User: A phenylalanine sits among the helices of this site, with aliphatic side chains and several aspartates around it. The target is a lysozyme inhibitor LprI-like N-terminal domain-containing protein, and the design is a 69-residue minibinder.

Target: MTHVGVFALYIGFKTWQPTIALVSCLILPVAATAQSSTEDEYAARFGKCMDASGGVTVEILNCIADEIATQDALLNGAYSDARRDLSEERQQVLLNAQRHWINYRDVNCDFYANIGGTLAQIASNECFLRETAERAAELENMVGW

Starting binder: QEEKKELYEQLKELIEKHKKESDDDFDDDIDEIIEDLKDASISTLSVLLIMFAKDPDYLKEIKSFIKIR

How do they meet?

Reply: The binder's third and fourth helices lie against that phenylalanine, target F128, and nearby target I68, while polar side chains reach target D66, D72, D106 and D110. Every structure and outcome here is a computational prediction, judged at the interface rather than measured.

User: What happens with K54S+F65D, in binder helices 3 and 4?

Reply: Computed binding goes down sharply. Binder K54 makes a salt bridge with target D66, and binder F65 rests against target I68, D72 and F128. The mutant cannot be placed reliably. Losing the bridge and putting an acid near target D72 could both hurt, but their effects are not separated.

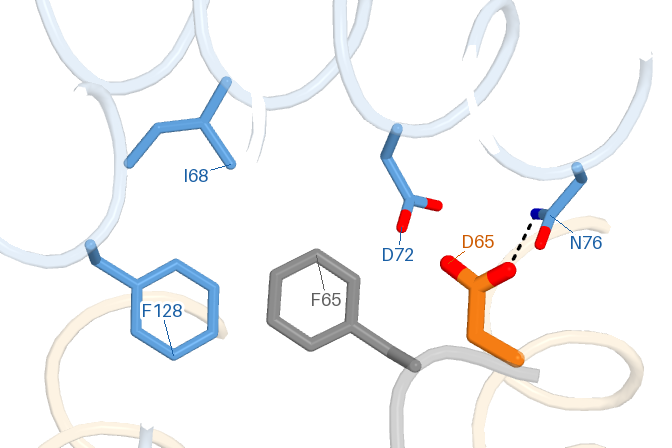
F65D near target I68, D72, N76 and F128, with the old side chain gray, the new one orange and target residues blue. The close-ups each come from a single predicted structure, whose polar contacts are dashed; a bond that most other predictions lack is treated as absent in the text.

User: And R69L, at the binder's C-terminus?

Reply: Computed binding stays about level. The arginine has a backbone hydrogen bond with target Y79, whereas leucine only grazes target L95. That bond seems dispensable, and the starting design remains the running best.

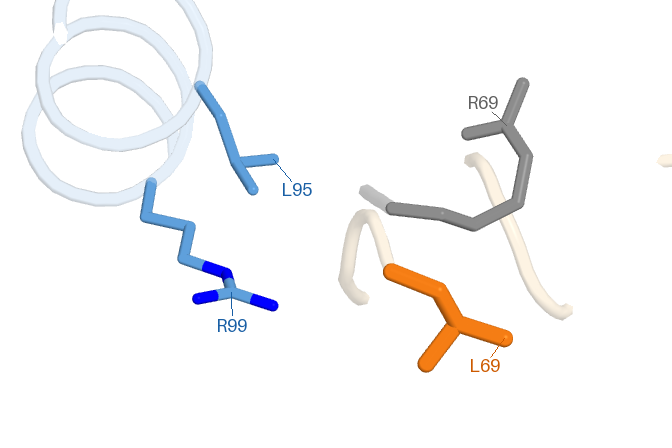
R69L beside target L95 and R99.

User: What about S41Y+T44D+S64Y?

Reply: It sends computed binding far down. Binder S41, in a loop, and T44, in helix 3, both meet target D106, while binder S64 in helix 4 hydrogen-bonds to target N76. No dependable arrangement emerges for the mutant. Aspartate may repel target D106, and the tyrosines may be too bulky.

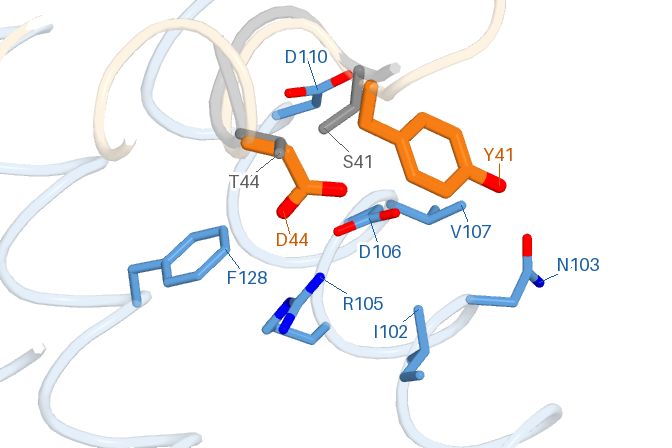
S41Y and T44D laid onto the earlier design's pose, near target R105, D106, D110 and F128.

User: How does Y58H, in helix 4, fare?

Reply: There is little change in computed binding, and the edit is not kept. Tyrosine's hydrogen bond to target D72 gives way to a faint histidine contact with target A69, and binder M51 leaves target I68. Neither lost contact appears essential here.

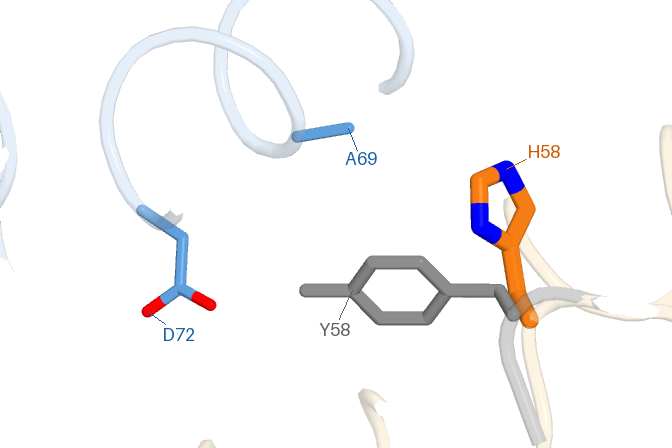
Y58H with target A69 and D72.

User: What does I50L+I66T do?

Reply: Computed binding goes down. In helix 3, binder I50 touches target L61 and A65, but leucine keeps only L61. In helix 4, threonine gives up a marginal contact with target I102, which binder I68 also loses. Thinner packing may explain the drop, though either edit could be responsible.

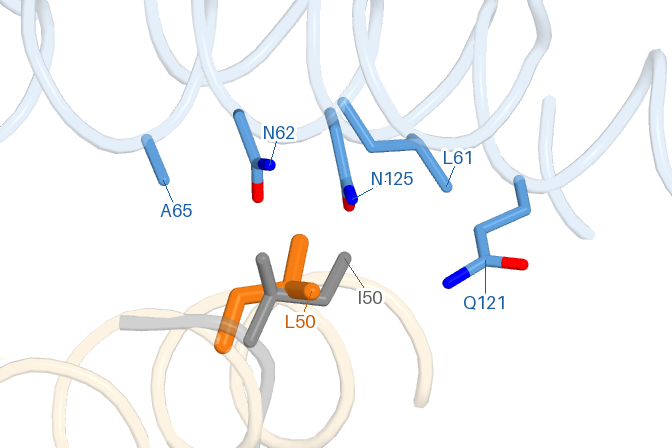
I50L near target L61, N62 and A65.

User: And F65I alone?

Reply: Computed binding goes up by a large margin, making this mutant the running best. Isoleucine loses the ring's contact with target I68 but still meets target D72 and F128 and keeps the backbone hydrogen bond to target R105. Binder Y58 switches its hydrogen bond from target D72 to D66, and binder K54 and E61 gain packing against target D66 and A69 respectively, although binder M51 leaves target I68. The smaller hydrophobic side chain may let the helices settle more comfortably.

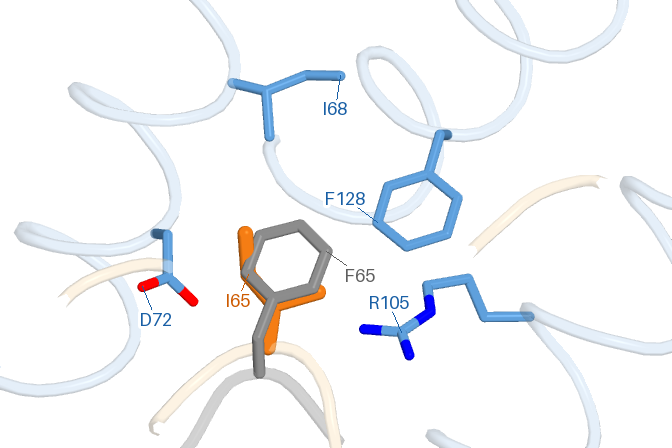
F65I among target I68, D72, R105 and F128.

User: From there, what about S41Y+I50R+I65K?

Reply: Computed binding goes down steeply, with no trustworthy placement of the binder. In the running best, binder S41 touches target D106, binder I50 meets target L61, and binder I65 lies against target D72 and F128. Charging those hydrophobic positions is plausibly costly, and the tyrosine may contribute.

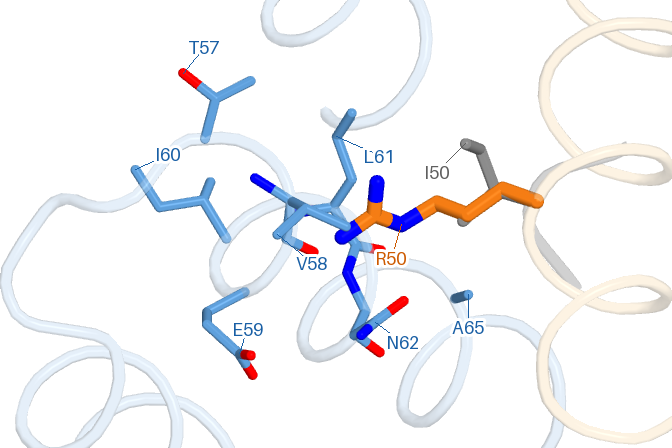
I50R laid onto the earlier design's pose, near target V58, L61, N62 and A65.

User: How about I50V+I66V?

Reply: This takes computed binding up, and both edits join the running best. Binder V50 keeps the contact with target L61, while V66 has no lasting partner. Binder M51 regains target I68, and binder R69 gains a hydrogen bond to target N76. Other contacts disappear, including binder T44 with target F128 and the backbone bond from binder I65 to target R105, so the contacts do not clearly explain the gain.

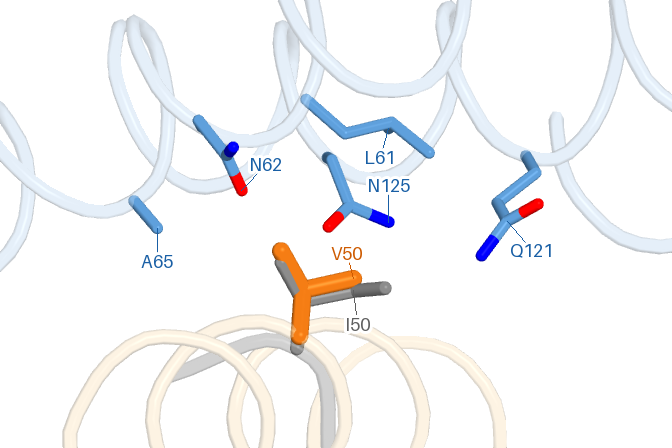
I50V beside target L61, A65 and N125.

User: What comes of Y58M?

Reply: Computed binding goes down, so tyrosine stays. It hydrogen-bonds to target D66 and rests on target D66 and A69, whereas methionine merely brushes A69. Binder E61 also loses target A69. Gains elsewhere, such as binder V50 reaching target A65, apparently fail to compensate in this setting.

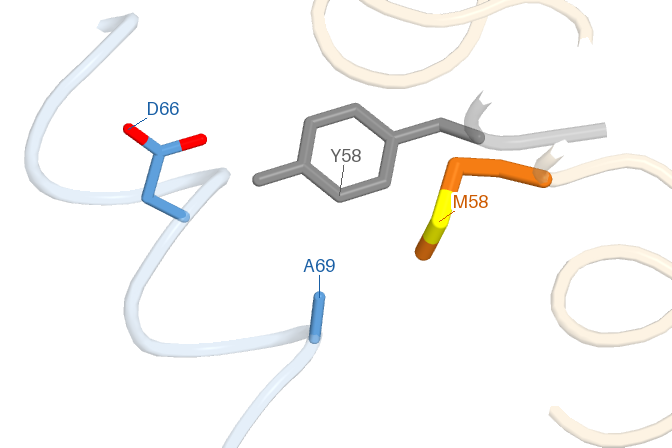
Y58M with target D66 and A69.

User: And S43K+K54N+R69F?

Reply: Computed binding goes a long way down, and the mutant's position is uncertain. Binder S43, early in helix 3, hydrogen-bonds to target D110, and binder K54 pairs with target D66. By now, binder R69 also forms a salt bridge with target D72. The edits probably disrupt this polar network, with no telling which matters most.

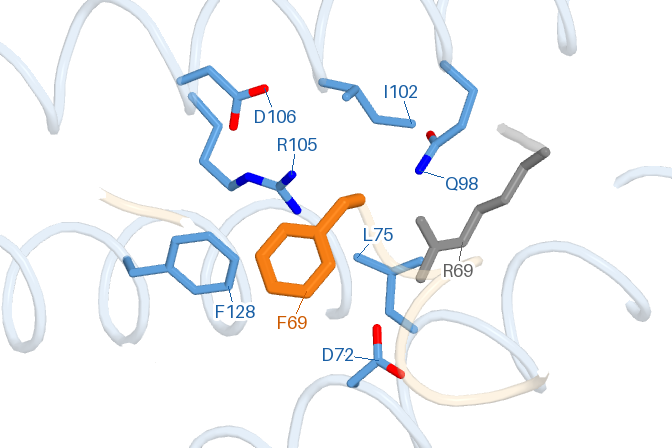
R69F laid onto the earlier design's pose, near target D72, L75, Q98 and R105.

User: What is predicted for Y58Q+S64L+R69P?

Reply: A large step down in computed binding. The replaced residues supply hydrogen bonds or a salt bridge to target D66, D72 and N76, while the new ones only skim the surface. Binder E61 also comes close to the like-charged target D72. Losing polar partners together is a likely cause.

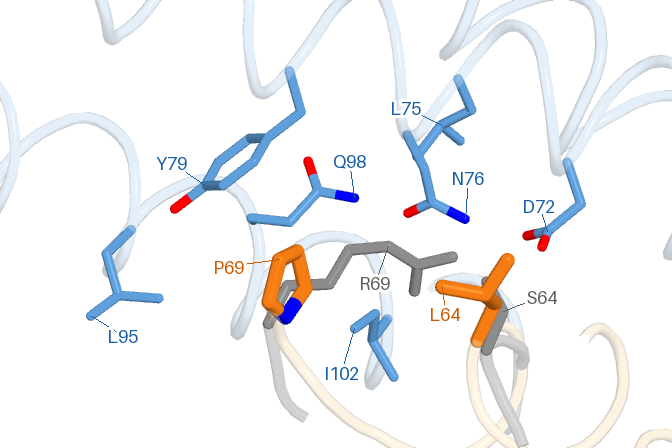
R69P and S64L near target D72, N76, Y79 and L95.

User: How does I42S+T44W+S46L, all in helix 3, turn out?

Reply: Computed binding goes down heavily, and the binder docks differently. Originally, binder I42 touches target A113, while binder T44 and S46 hydrogen-bond to target D106 and N125 respectively. In the mutant, S42 has no stable contact, W44 lies by target L119, I122, A123 and E126, and L46 meets target F46 and M50. Small polar side chains may help specify the original placement.

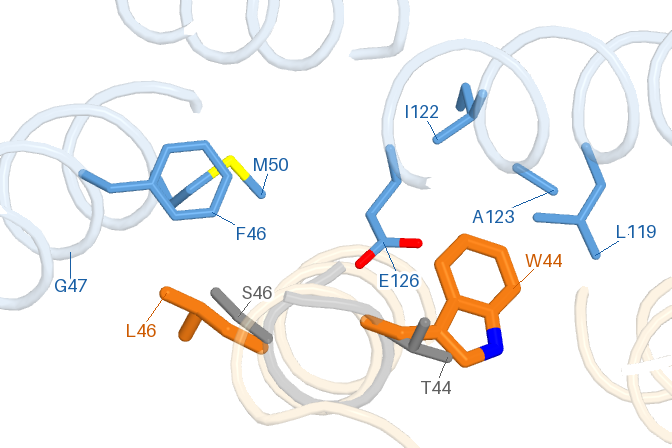
T44W and S46L, with the old binder laid onto the new pose, near target F46, M50, I122 and E126.

User: What about I62V, in helix 4?

Reply: Computed binding holds roughly steady, and the edit is left behind. Neither side chain consistently touches the target, so trimming a methyl group probably matters little to the interface.

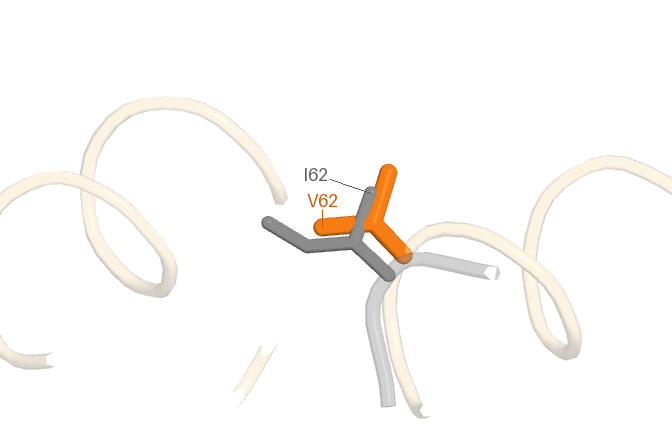
I62V, with no target residue close enough to be drawn.

User: And V50D+Y58N+I65F?

Reply: That brings computed binding down sharply, leaving no reliable bound structure. Aspartate puts a charge where binder V50 meets target L61, asparagine may be too short to reach target D66 as tyrosine does, and phenylalanine reverses the earlier favorable edit beside target F128. Any of these could contribute.

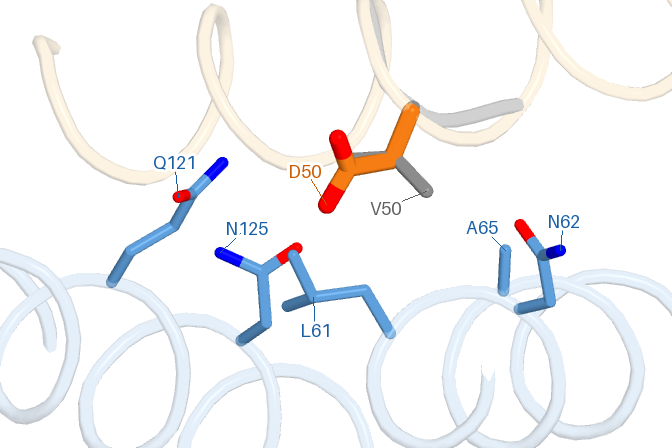
V50D laid onto the earlier design's pose, near target L61, N62 and A65.

User: What happens with I33V+L48G+Y58M?

Reply: Computed binding goes up, and this mutant becomes the running best. Binder positions 33, in helix 2, and 48, in helix 3, have no persistent target contact before or after. Methionine loses tyrosine's bond to target D66 and only grazes target A65 and A69. Binder V50 gains target A65, and binder I65 recovers its backbone bond to target R105, but both also happen with Y58M alone, which lowers computed binding. The accompanying edits may adjust the binder's fold, though the contacts leave the reversal unexplained.

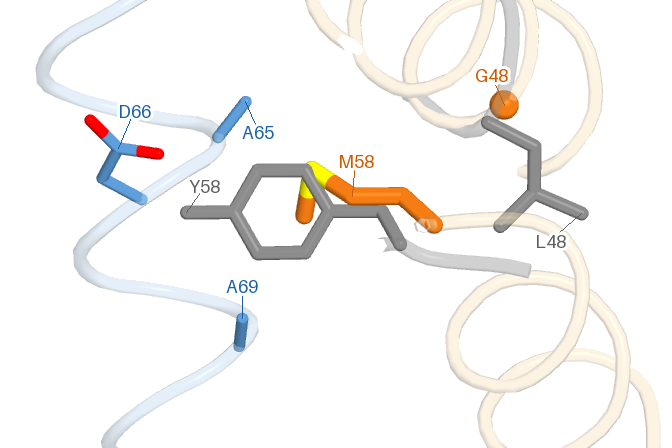
Y58M and L48G, with target A65, D66 and A69.

User: How does E61S, in helix 4, compare?

Reply: It leaves computed binding about where it is and is not adopted. Glutamate lies against target A69 and D72, while serine hardly reaches them. Relief from repulsion by target D72 may offset the lost packing.

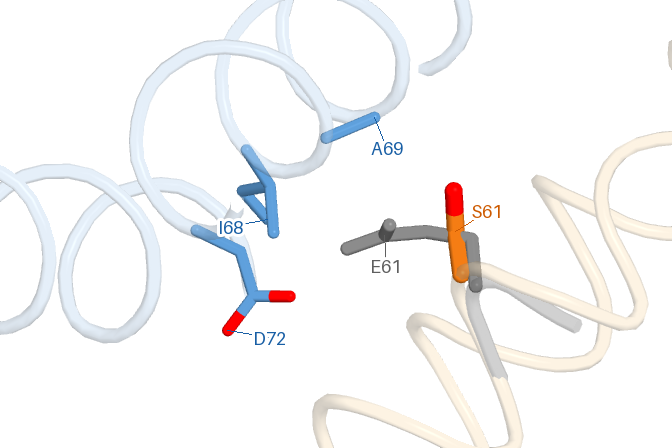
E61S near target I68, A69 and D72.

User: And H18Y+E61S+I68F?

Reply: Computed binding scarcely moves, so the running best stands. Binder position 18, in helix 1, has no regular target contact either way, and S61 again makes only light contact. In the binder's tail, F68 meets target Y79, L95, Q98 and I102, just as isoleucine does.

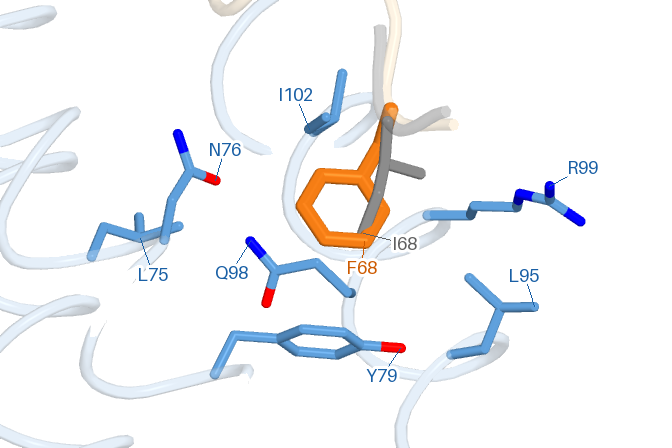
I68F among target Y79, L95, Q98 and I102.

User: What does I68F do by itself?

Reply: Computed binding is essentially unchanged, and isoleucine stays. The ring keeps the same target partners, suggesting that this patch accepts either hydrophobic side chain without rewarding extra bulk.

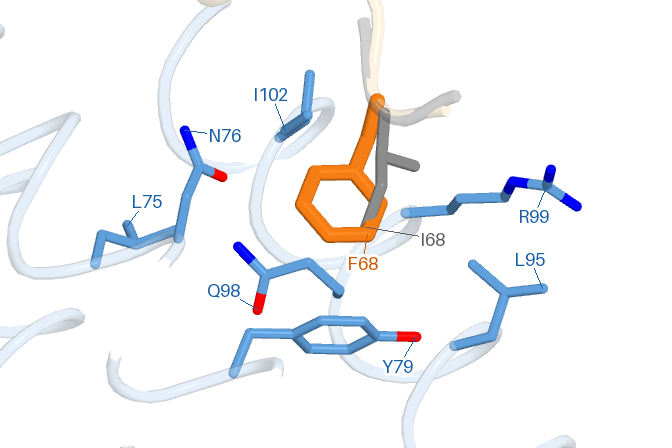
I68F alone, near target Y79, L95, Q98 and I102.

User: Which design is best overall?

Reply: The one carrying I33V+L48G+I50V+Y58M+F65I+I66V. Its computed binding is far above that of the start, and its interface is predicted with confidence.

Final binder: QEEKKELYEQLKELIEKHKKESDDDFDDDIDEVIEDLKDASISTLSVGLVMFAKDPDMLKEIKSIVKIR

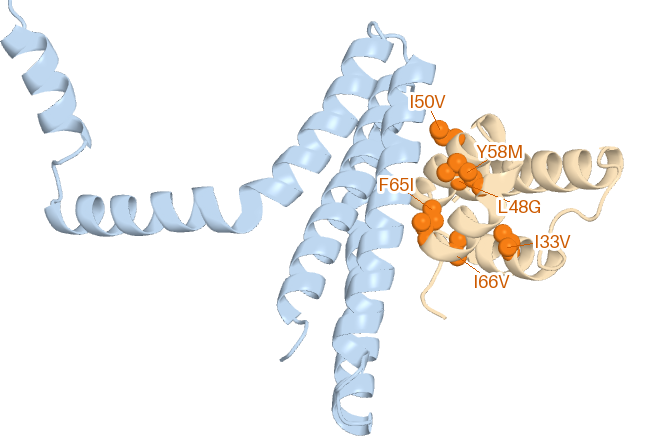
The whole final complex, with the target pale blue, the binder pale orange and side chains that differ from the start as orange spheres.

User: So what does this target want from a binder?

Reply: The predictions favor a hydrophobic center of modest bulk. The clearest evidence is at binder position 65, where isoleucine outperforms phenylalanine against target F128. Binder V47, V50 and M51 complete that center around target L61, A65 and I68, although the gain with V50 is shared with I66V. Binder position 68 covers the patch around target Y79 and I102 with either isoleucine or phenylalanine.

Around that center, the favored designs keep small hydrogen-bonding side chains: binder S43 for target D110, T44 for target D106, S46 for target N125, and S64 for target D72 and N76. Binder K54 supplies a positive charge for target D66. Binder positions 61, 62 and 69 tolerate the single edits tried, while the preference at 58 depends on the rest of the sequence.

The predictions disfavor mutants that put charges at binder positions 50 or 65, or that replace the small polar residues with bulky or charged ones. Those warnings come from combined edits, so they apply more firmly to the pattern than to any one substitution.